Shaping a nanobody against a DUF6673 family protein

The starting design is a 122-residue nanobody that sits against a mostly helical surface of its target, a DUF6673 family protein from Filifactor alocis.

Target sequence: MAQFKRRNNVLDLDFDGVLFTVDPTKKEFLNAVNNFRKKAVEMQDLSDSEDFAKSFESALKGLVGCIDEMLGENAAKKIFGDSEINLFDCLDVIEYVMNSLQEFNAEKSKKYNIARVAR

Starting nanobody sequence: EVQLQASGGGFVQPGGSLRLSCAASGSTISGYMIGWFRQAPGKEREFVSAILEGIITLSYYADSVKGRFTISRDNSKNTVYLQMNSLRAEDTATYYCAPVYDPETAAQYPYWGQGTQVTVSS

Backbone model:
Amino acid sequence: MAQFKRRNNVLDLDFDGVLFTVDPTKKEFLNAVNNFRKKAVEMQDLSDSEDFAKSFESALKGLVGCIDEMLGENAAKKIFGDSEINLFDCLDVIEYVMNSLQEFNAEKSKKYNIARVAR
Amino acid sequence: EVQLQASGGGFVQPGGSLRLSCAASGSTISGYMIGWFRQAPGKEREFVSAILEGIITLSYYADSVKGRFTISRDNSKNTVYLQMNSLRAEDTATYYCAPVYDPETAAQYPYWGQGTQVTVSS
């Protein structure tokens, strides 16, 4: 008897052996991505108006929060472990997530184009 | 590792303008925070401005230059610029550009290269 199997809609992420699996179609993940975009605008405006060290620290805490919203509670701590968390590493993590999401969406779009007459 | 070269300094009268360039080679400036620092004779090095471009863009300014200086970048030329307007005598210094790895140590980390001299005098 044939069994119905659902399509595996997951984003598999690997941070030097620290693994995450997220469903990029879930509302919680999409909200986290949208919140990052909003915070990125706020961080840019704030960085022009504050003391350099304080603005840098505020941006770092904000980006750690974005990572945890995207990948789950304490995700940044899991990725970085006992290492000191810095702004550049946080940006690299988020960029990896966003590039992986873009690749996922591109592959899904290609499948839709095959099901429709190509343009 | 990115290599940076500052240029564009010169002699200018108070109220004048100059544009400094920080040209990068060996690597793209994408993913680096690039900072401008200055040191006048007999004074400590001080932070002037920094820009980071990656998935987001962040710009920072020292209080002494806010509203007068503008940091920017041109990806096609792999260069960071510092537009300095309304120059004052106290802006006289050697200006350096360097990658910023840690804001707590930013003023402590050495400049790479000789920098570019800005002299503001009537």

Residues are numbered sequentially along each chain, not by an antibody scheme. The binder's M33 in CDR1, A50 in CDR2, V100 and P103 in CDR3, and framework residues F47 and Y60 gather around target F52. From CDR2, binder L52, I55, I56 and L58 cover a hydrophobic patch made of target F36, A40, M43, F88, L91 and M98.

Nothing here is measured in a lab: every structure and every outcome is a computed prediction. Each design is made from, and compared with, the best one so far, called the parent.

Do G54->R and I55->L strengthen the binder's predicted hold on the target?

Prediction: Yes, modelled binding strengthens. In CDR2, G54 has no steady contact, whereas R54 lies against target L91 and forms salt bridges with target D92 and E95. Binder position 55 keeps target F36 and trades M98 for I94 and E95. Elsewhere, binder T57 meets target Q44, and binder L52 loses target L91. A positive side chain beside an acidic patch is a plausible source of the gain, though the swaps are not separated here. This design becomes the parent.

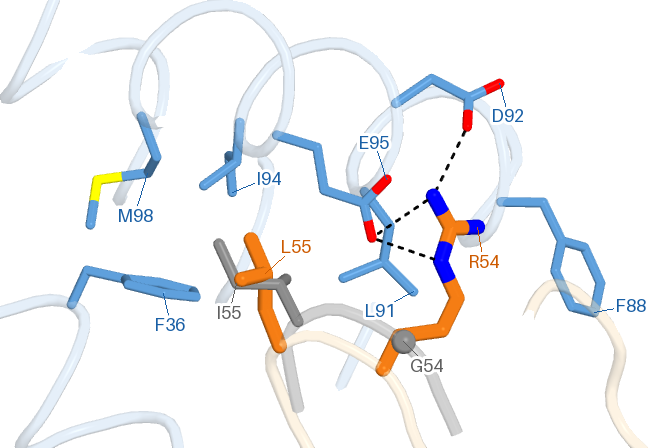
G54->R and I55->L near target F36, L91, D92, I94 and E95, with old side chains in gray, new ones in orange and target residues in blue. Each close-up shows one of several predicted models, with close polar atoms joined by dashes; a bond that most other predictions lack is treated as absent in the text.

Is S59->Y expected to be affinity-enhancing, affinity-reducing or neutral?

Prediction: Affinity-enhancing in the model. In CDR2, S59 makes a backbone hydrogen bond to target S47, while Y59 only grazes target Q44, L46 and S47. These light contacts do not explain the improvement. Y59 is carried forward in the new parent.

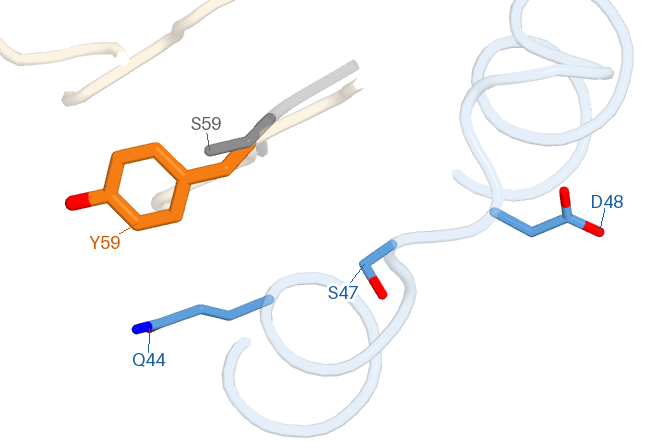
S59->Y beside target Q44, S47 and D48.

I need a binder predicted to be at least as good as the parent. Does the design with A50->D and I56->N clear that bar?

Prediction: No, it falls far short. In the parent's CDR2, A50 touches target F52, and I56 nestles among target F36, A40, M43, L63 and L91. The variant cannot be placed reliably, so its contacts are unknown. Both swaps bring polar groups to oily surfaces, where shedding water is probably costly. The parent stays.

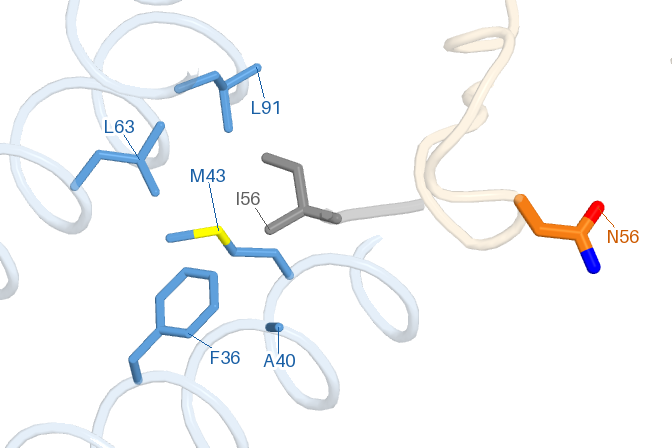
I56->N laid onto the parent's pose, among target F36, A40, M43, L63 and L91.

Does R54->I reduce the binder's computed affinity?

Prediction: Yes, computed affinity drops sharply. Binder R54 rests on target L91 and pairs with target D92 and E95, while the I54 design has no dependable placement. Isoleucine is hydrophobic but cannot form salt bridges, which suggests that this position needs to engage the acidic patch. R54 is kept.

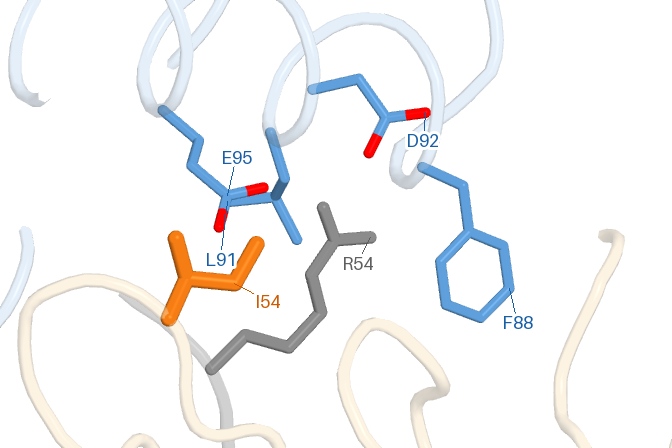
R54->I near target F88, L91, D92 and E95.

Do M33->K and P103->I tighten the modelled grip on the target?

Prediction: No, predicted binding gets much weaker. M33 in CDR1 touches target F52, F56 and F88, and P103 in CDR3 touches target F52, A53 and F56. No convincing complex emerges after the swaps. Lysine may bury a charge among the rings, and losing proline may reshape the loop, but their shares cannot be told apart. Neither is kept.

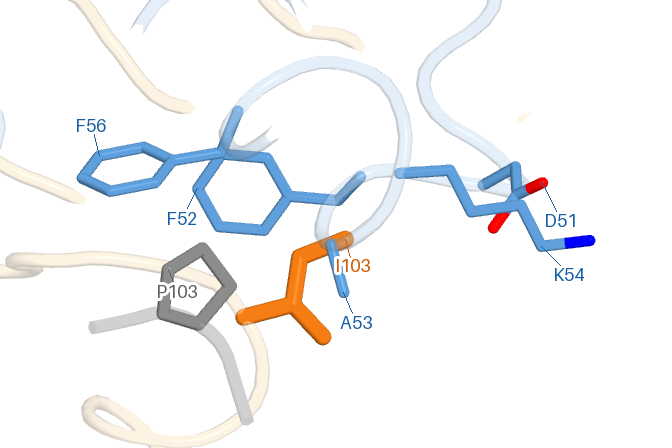
P103->I overlaid on the parent's pose, near target F52, A53 and F56.

How should L52->E be classed in the model: affinity-enhancing, affinity-reducing or neutral?

Prediction: Strongly affinity-reducing, as computed. Binder L52 in CDR2 leans on target F88, and with glutamate there the binding arrangement is uncertain. A carboxylate is probably a poor partner for this nonpolar surface. The parent retains leucine.

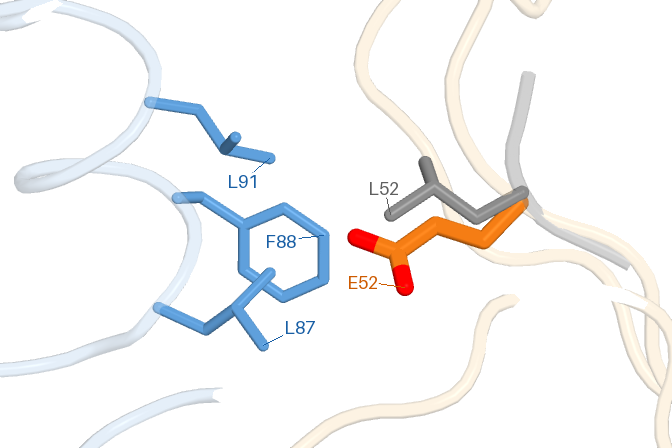
L52->E laid onto the parent's pose, beside target L87, F88 and L91.

If the parent sets the bar for predicted binding, does A50->K clear it?

Prediction: No, it misses by a wide margin. The binder's small A50 in CDR2 fits against target F52, and the lysine design finds no trustworthy fit. A long, charged side chain probably crowds the ring or lacks access to water. Both designs with a charge at this position fare badly, though only this one isolates the swap. A50 stays.

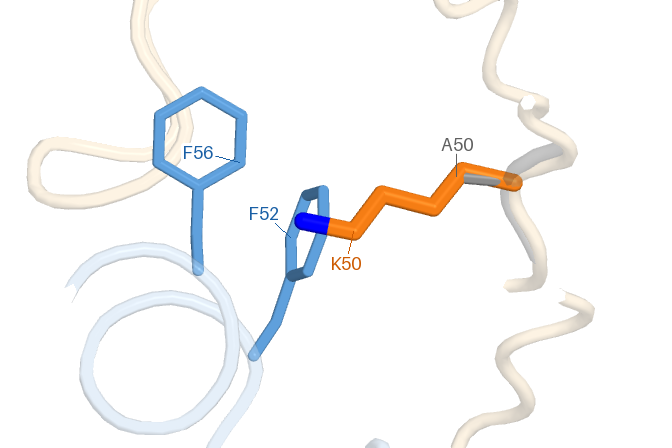
A50->K overlaid on the parent's pose, next to target F52 and F56.

Do M33->V and E104->F lower the expected affinity?

Prediction: Yes, expected affinity falls steeply. Binder M33 reaches target F52, F56 and F88, but the shorter valine keeps only F88. In CDR3, E104 sits near the like charge of target E57, whereas F104 lies against target A53, F56 and E57. Binder V100 also loses target F52 and binder P103 loses target A53, while binder R54 and L55 add packing on target D92 and L91, respectively.

Removing a repulsion and adding contacts is not enough here, perhaps because the enclosure of target F52 matters more. Neither swap is tested alone, and both are dropped.

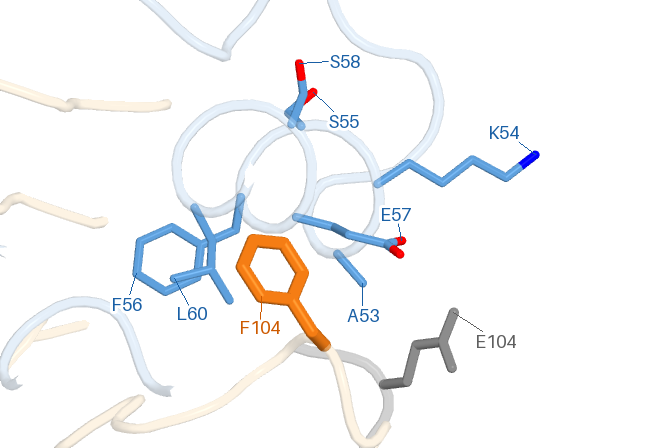
E104->F near target A53, F56 and E57, with the old binder laid onto the new pose.

Do L52->F and I56->T strengthen predicted binding?

Prediction: No, modelled binding is far weaker. In the parent's CDR2, L52 meets target F88, and I56 fills the hydrophobic site around target F36, A40 and L63. The variant's position on the target is unresolved. Threonine may be too small and polar, phenylalanine too bulky, or both. The parent is unchanged.

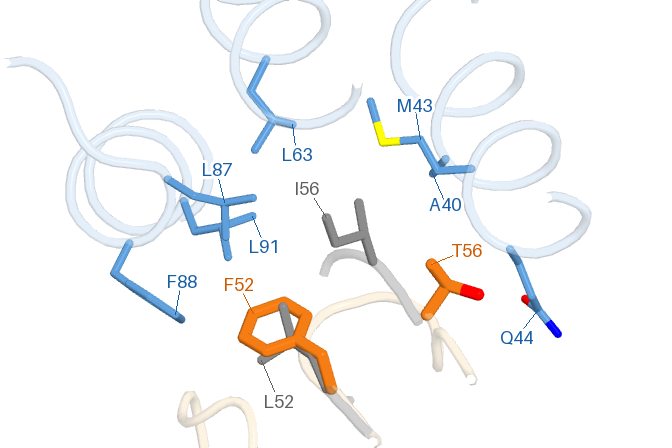
L52->F and I56->T laid onto the parent's pose, near target A40, M43, L63, F88 and L91.

Does the model class L55->G with Y101->F as affinity-enhancing, affinity-reducing or neutral?

Prediction: Affinity-reducing, by a large computed margin. L55 in CDR2 contacts target F36, I94 and E95, while Y101 in CDR3 just brushes target F56 and F88. There is no reliable structure for the new complex. Glycine removes a whole packing side chain and loosens the backbone, so it seems a likelier cause than the loss of tyrosine's hydroxyl, but this pair alone cannot show that. Neither swap goes forward.

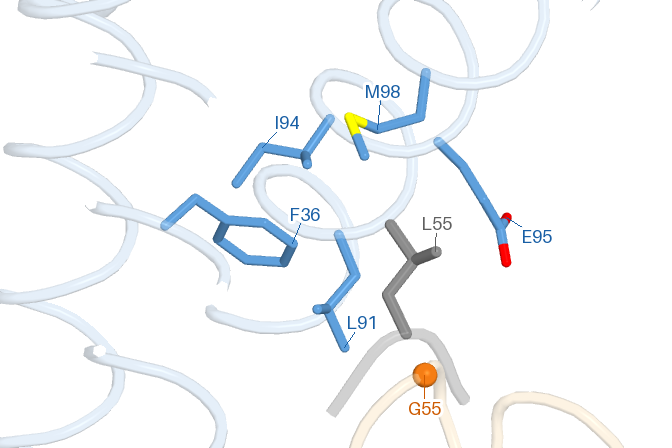
L55->G overlaid on the parent's pose, near target F36, I94, E95 and M98.

I want predicted binding no worse than the parent's. Does I56->S deliver that?

Prediction: No, it falls well short. Binder I56 sits among target F36, A40, M43, L63 and L91, and the serine design cannot be placed with confidence. This single swap shows that the position matters in its own right. Like asparagine and threonine before it, serine probably offers too little nonpolar surface for the site. I56 stays.

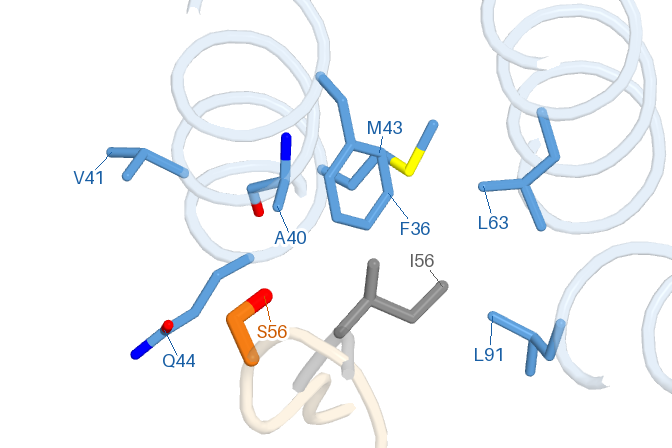
I56->S laid onto the parent's pose, among target F36, A40, M43, L63 and L91.

Do L52->R and L55->F reduce modelled affinity?

Prediction: Yes, modelled affinity decreases greatly. These CDR2 leucines touch target F88 and target F36, I94 and E95, respectively, and where their replacements would sit is unclear. Arginine brings charge to a nonpolar contact, and a rigid phenyl ring may not fit where leucine does. Either could be responsible, and the parent stands.

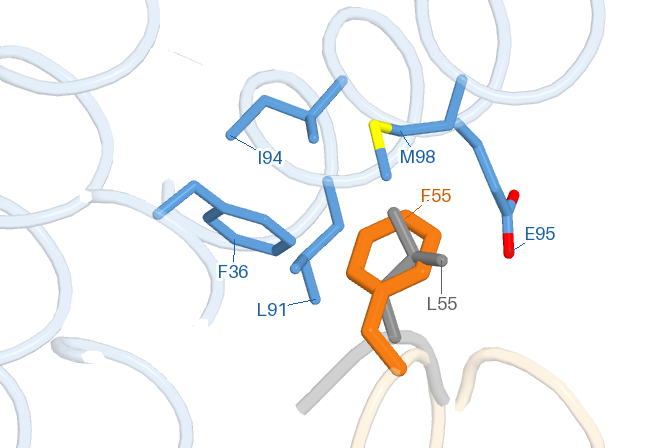
L55->F overlaid on the parent's pose, beside target F36, I94, E95 and M98.

Does L55->I strengthen the binder's computed hold?

Prediction: Yes, predicted binding is stronger. The swap restores the starting residue in CDR2. Binder I55 keeps target F36 and E95, exchanges I94 for M98, and adds a backbone hydrogen bond to E95. Binder framework residue K66 also settles against target D48, while binder I56 loses target M43.

Isoleucine branches closer to the backbone than leucine and may seat the loop better. The result also suggests that R54 drives the earlier gain from G54->R with I55->L. The new parent carries R54, I55 and Y59.

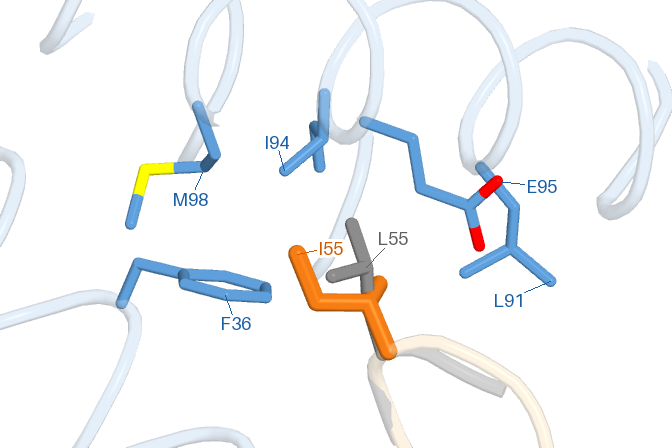
L55->I among target F36, L91, I94, E95 and M98.

Is E104->K predicted to enhance affinity, reduce it or be neutral?

Prediction: Neutral. In this parent, E104 in CDR3 has no lasting contact with the target, and K104 makes none either. That is probably why reversing the charge matters so little. The swap is not adopted.

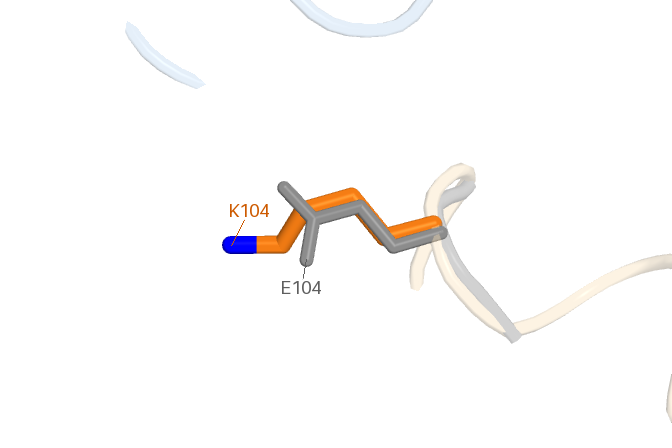
E104->K, with no target residue close enough to be drawn.

Does the design with R54->Y and Y101->S at least match the parent's predicted binding?

Prediction: No, it lands far below. Binder Y54 still touches target L91 and lies against target E95, but hydrogen bonds replace the salt bridges to D92 and E95. Binder S101, like Y101, only skims target F56 and F88. Binder I55 gains target L91 and I94 but loses M98 and its backbone hydrogen bond to E95.

Together with R54->I, this suggests that a neutral side chain is a poor substitute for arginine, although Y101->S may contribute. Both swaps are set aside.

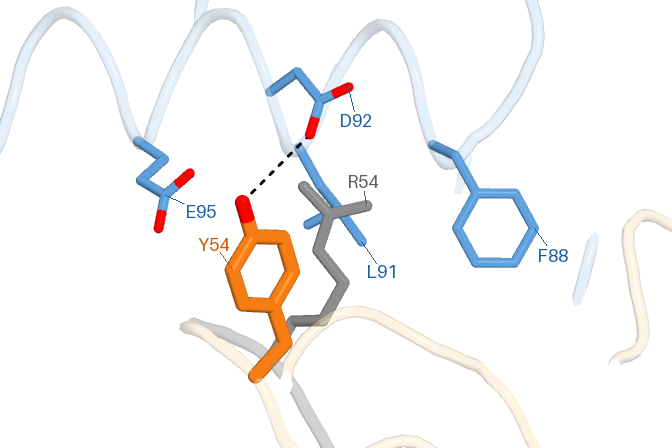
R54->Y near target F88, L91, D92 and E95.

Do E104->K and Q108->E reduce the expected affinity?

Prediction: No, expected affinity seems steady. Neither CDR3 position has a consistent target contact in the parent. Afterward, K104 just reaches target A53 and E108 remains free, so both appear peripheral to the interface. The parent is retained.

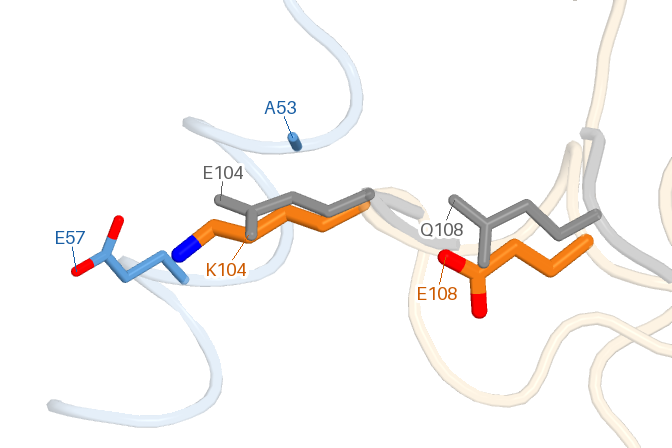
E104->K and Q108->E, shown with target A53 and E57.

Does Q108->E alone strengthen modelled binding?

Prediction: No, modelled binding stays roughly where it is. Neither glutamine nor glutamate at this CDR3 position steadily touches the target, so the added charge seems to have no partner. Q108 stays.

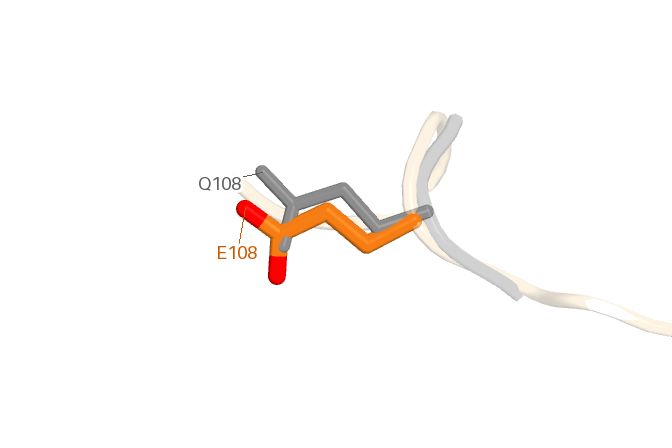
Q108->E, with no target residue near enough to be shown.

Is Y101->F affinity-enhancing, affinity-reducing or neutral in the model?

Prediction: Neutral. Either ring in CDR3 makes only glancing contact with target F56 and F88, so the hydroxyl appears dispensable. This supports L55->G as the main cause of the earlier loss when the two swaps come together. The parent remains in place.

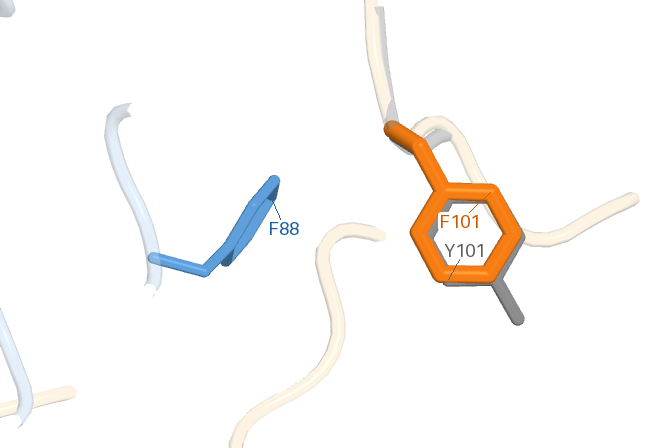
Y101->F beside target F88.

The best design overall is the one produced by L55->I. It differs from the start only by G54->R and S59->Y, has a confidently modelled interface, and is predicted to bind far better.

Final nanobody sequence: EVQLQASGGGFVQPGGSLRLSCAASGSTISGYMIGWFRQAPGKEREFVSAILERIITLYYYADSVKGRFTISRDNSKNTVYLQMNSLRAEDTATYYCAPVYDPETAAQYPYWGQGTQVTVSS

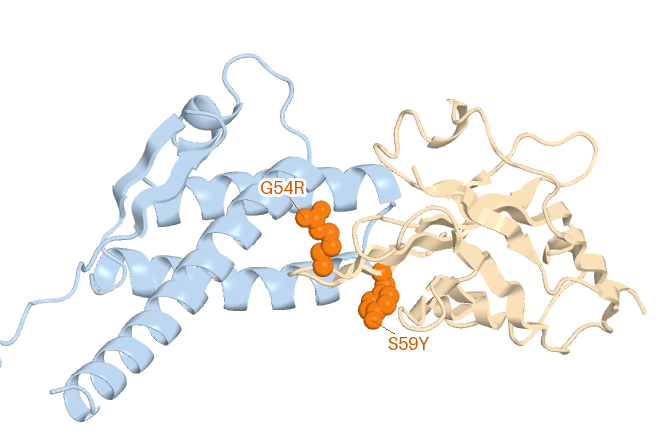
The whole final complex, with the target in pale blue, the binder in pale orange and the side chains from G54->R and S59->Y as orange spheres.

The predictions favor a binder that covers this target's hydrophobic surface closely and meets its acidic patch with a positive charge. In CDR2, that means arginine at 54 for target D92 and E95, isoleucine at 55 against target F36 and M98, and isoleucine at 56 among target F36, A40, L63 and L91. Tyrosine is favored at binder position 59, where in the final complex it rests on target Q44 and makes a backbone hydrogen bond to target S47. Around target F52, the favored design keeps the largely nonpolar lining of binder M33, F47, A50, Y60, V100 and P103.

The predictions argue against charge at binder positions 50 and 52, loss of the positive charge at 54, glycine at 55 and small polar residues at 56. Replacing binder M33 or P103, or putting a ring at 52 or 55, also looks risky, on evidence from paired swaps only. In the binder's CDR3, Y101->F, E104->K and Q108->E are tolerated but bring no predicted gain.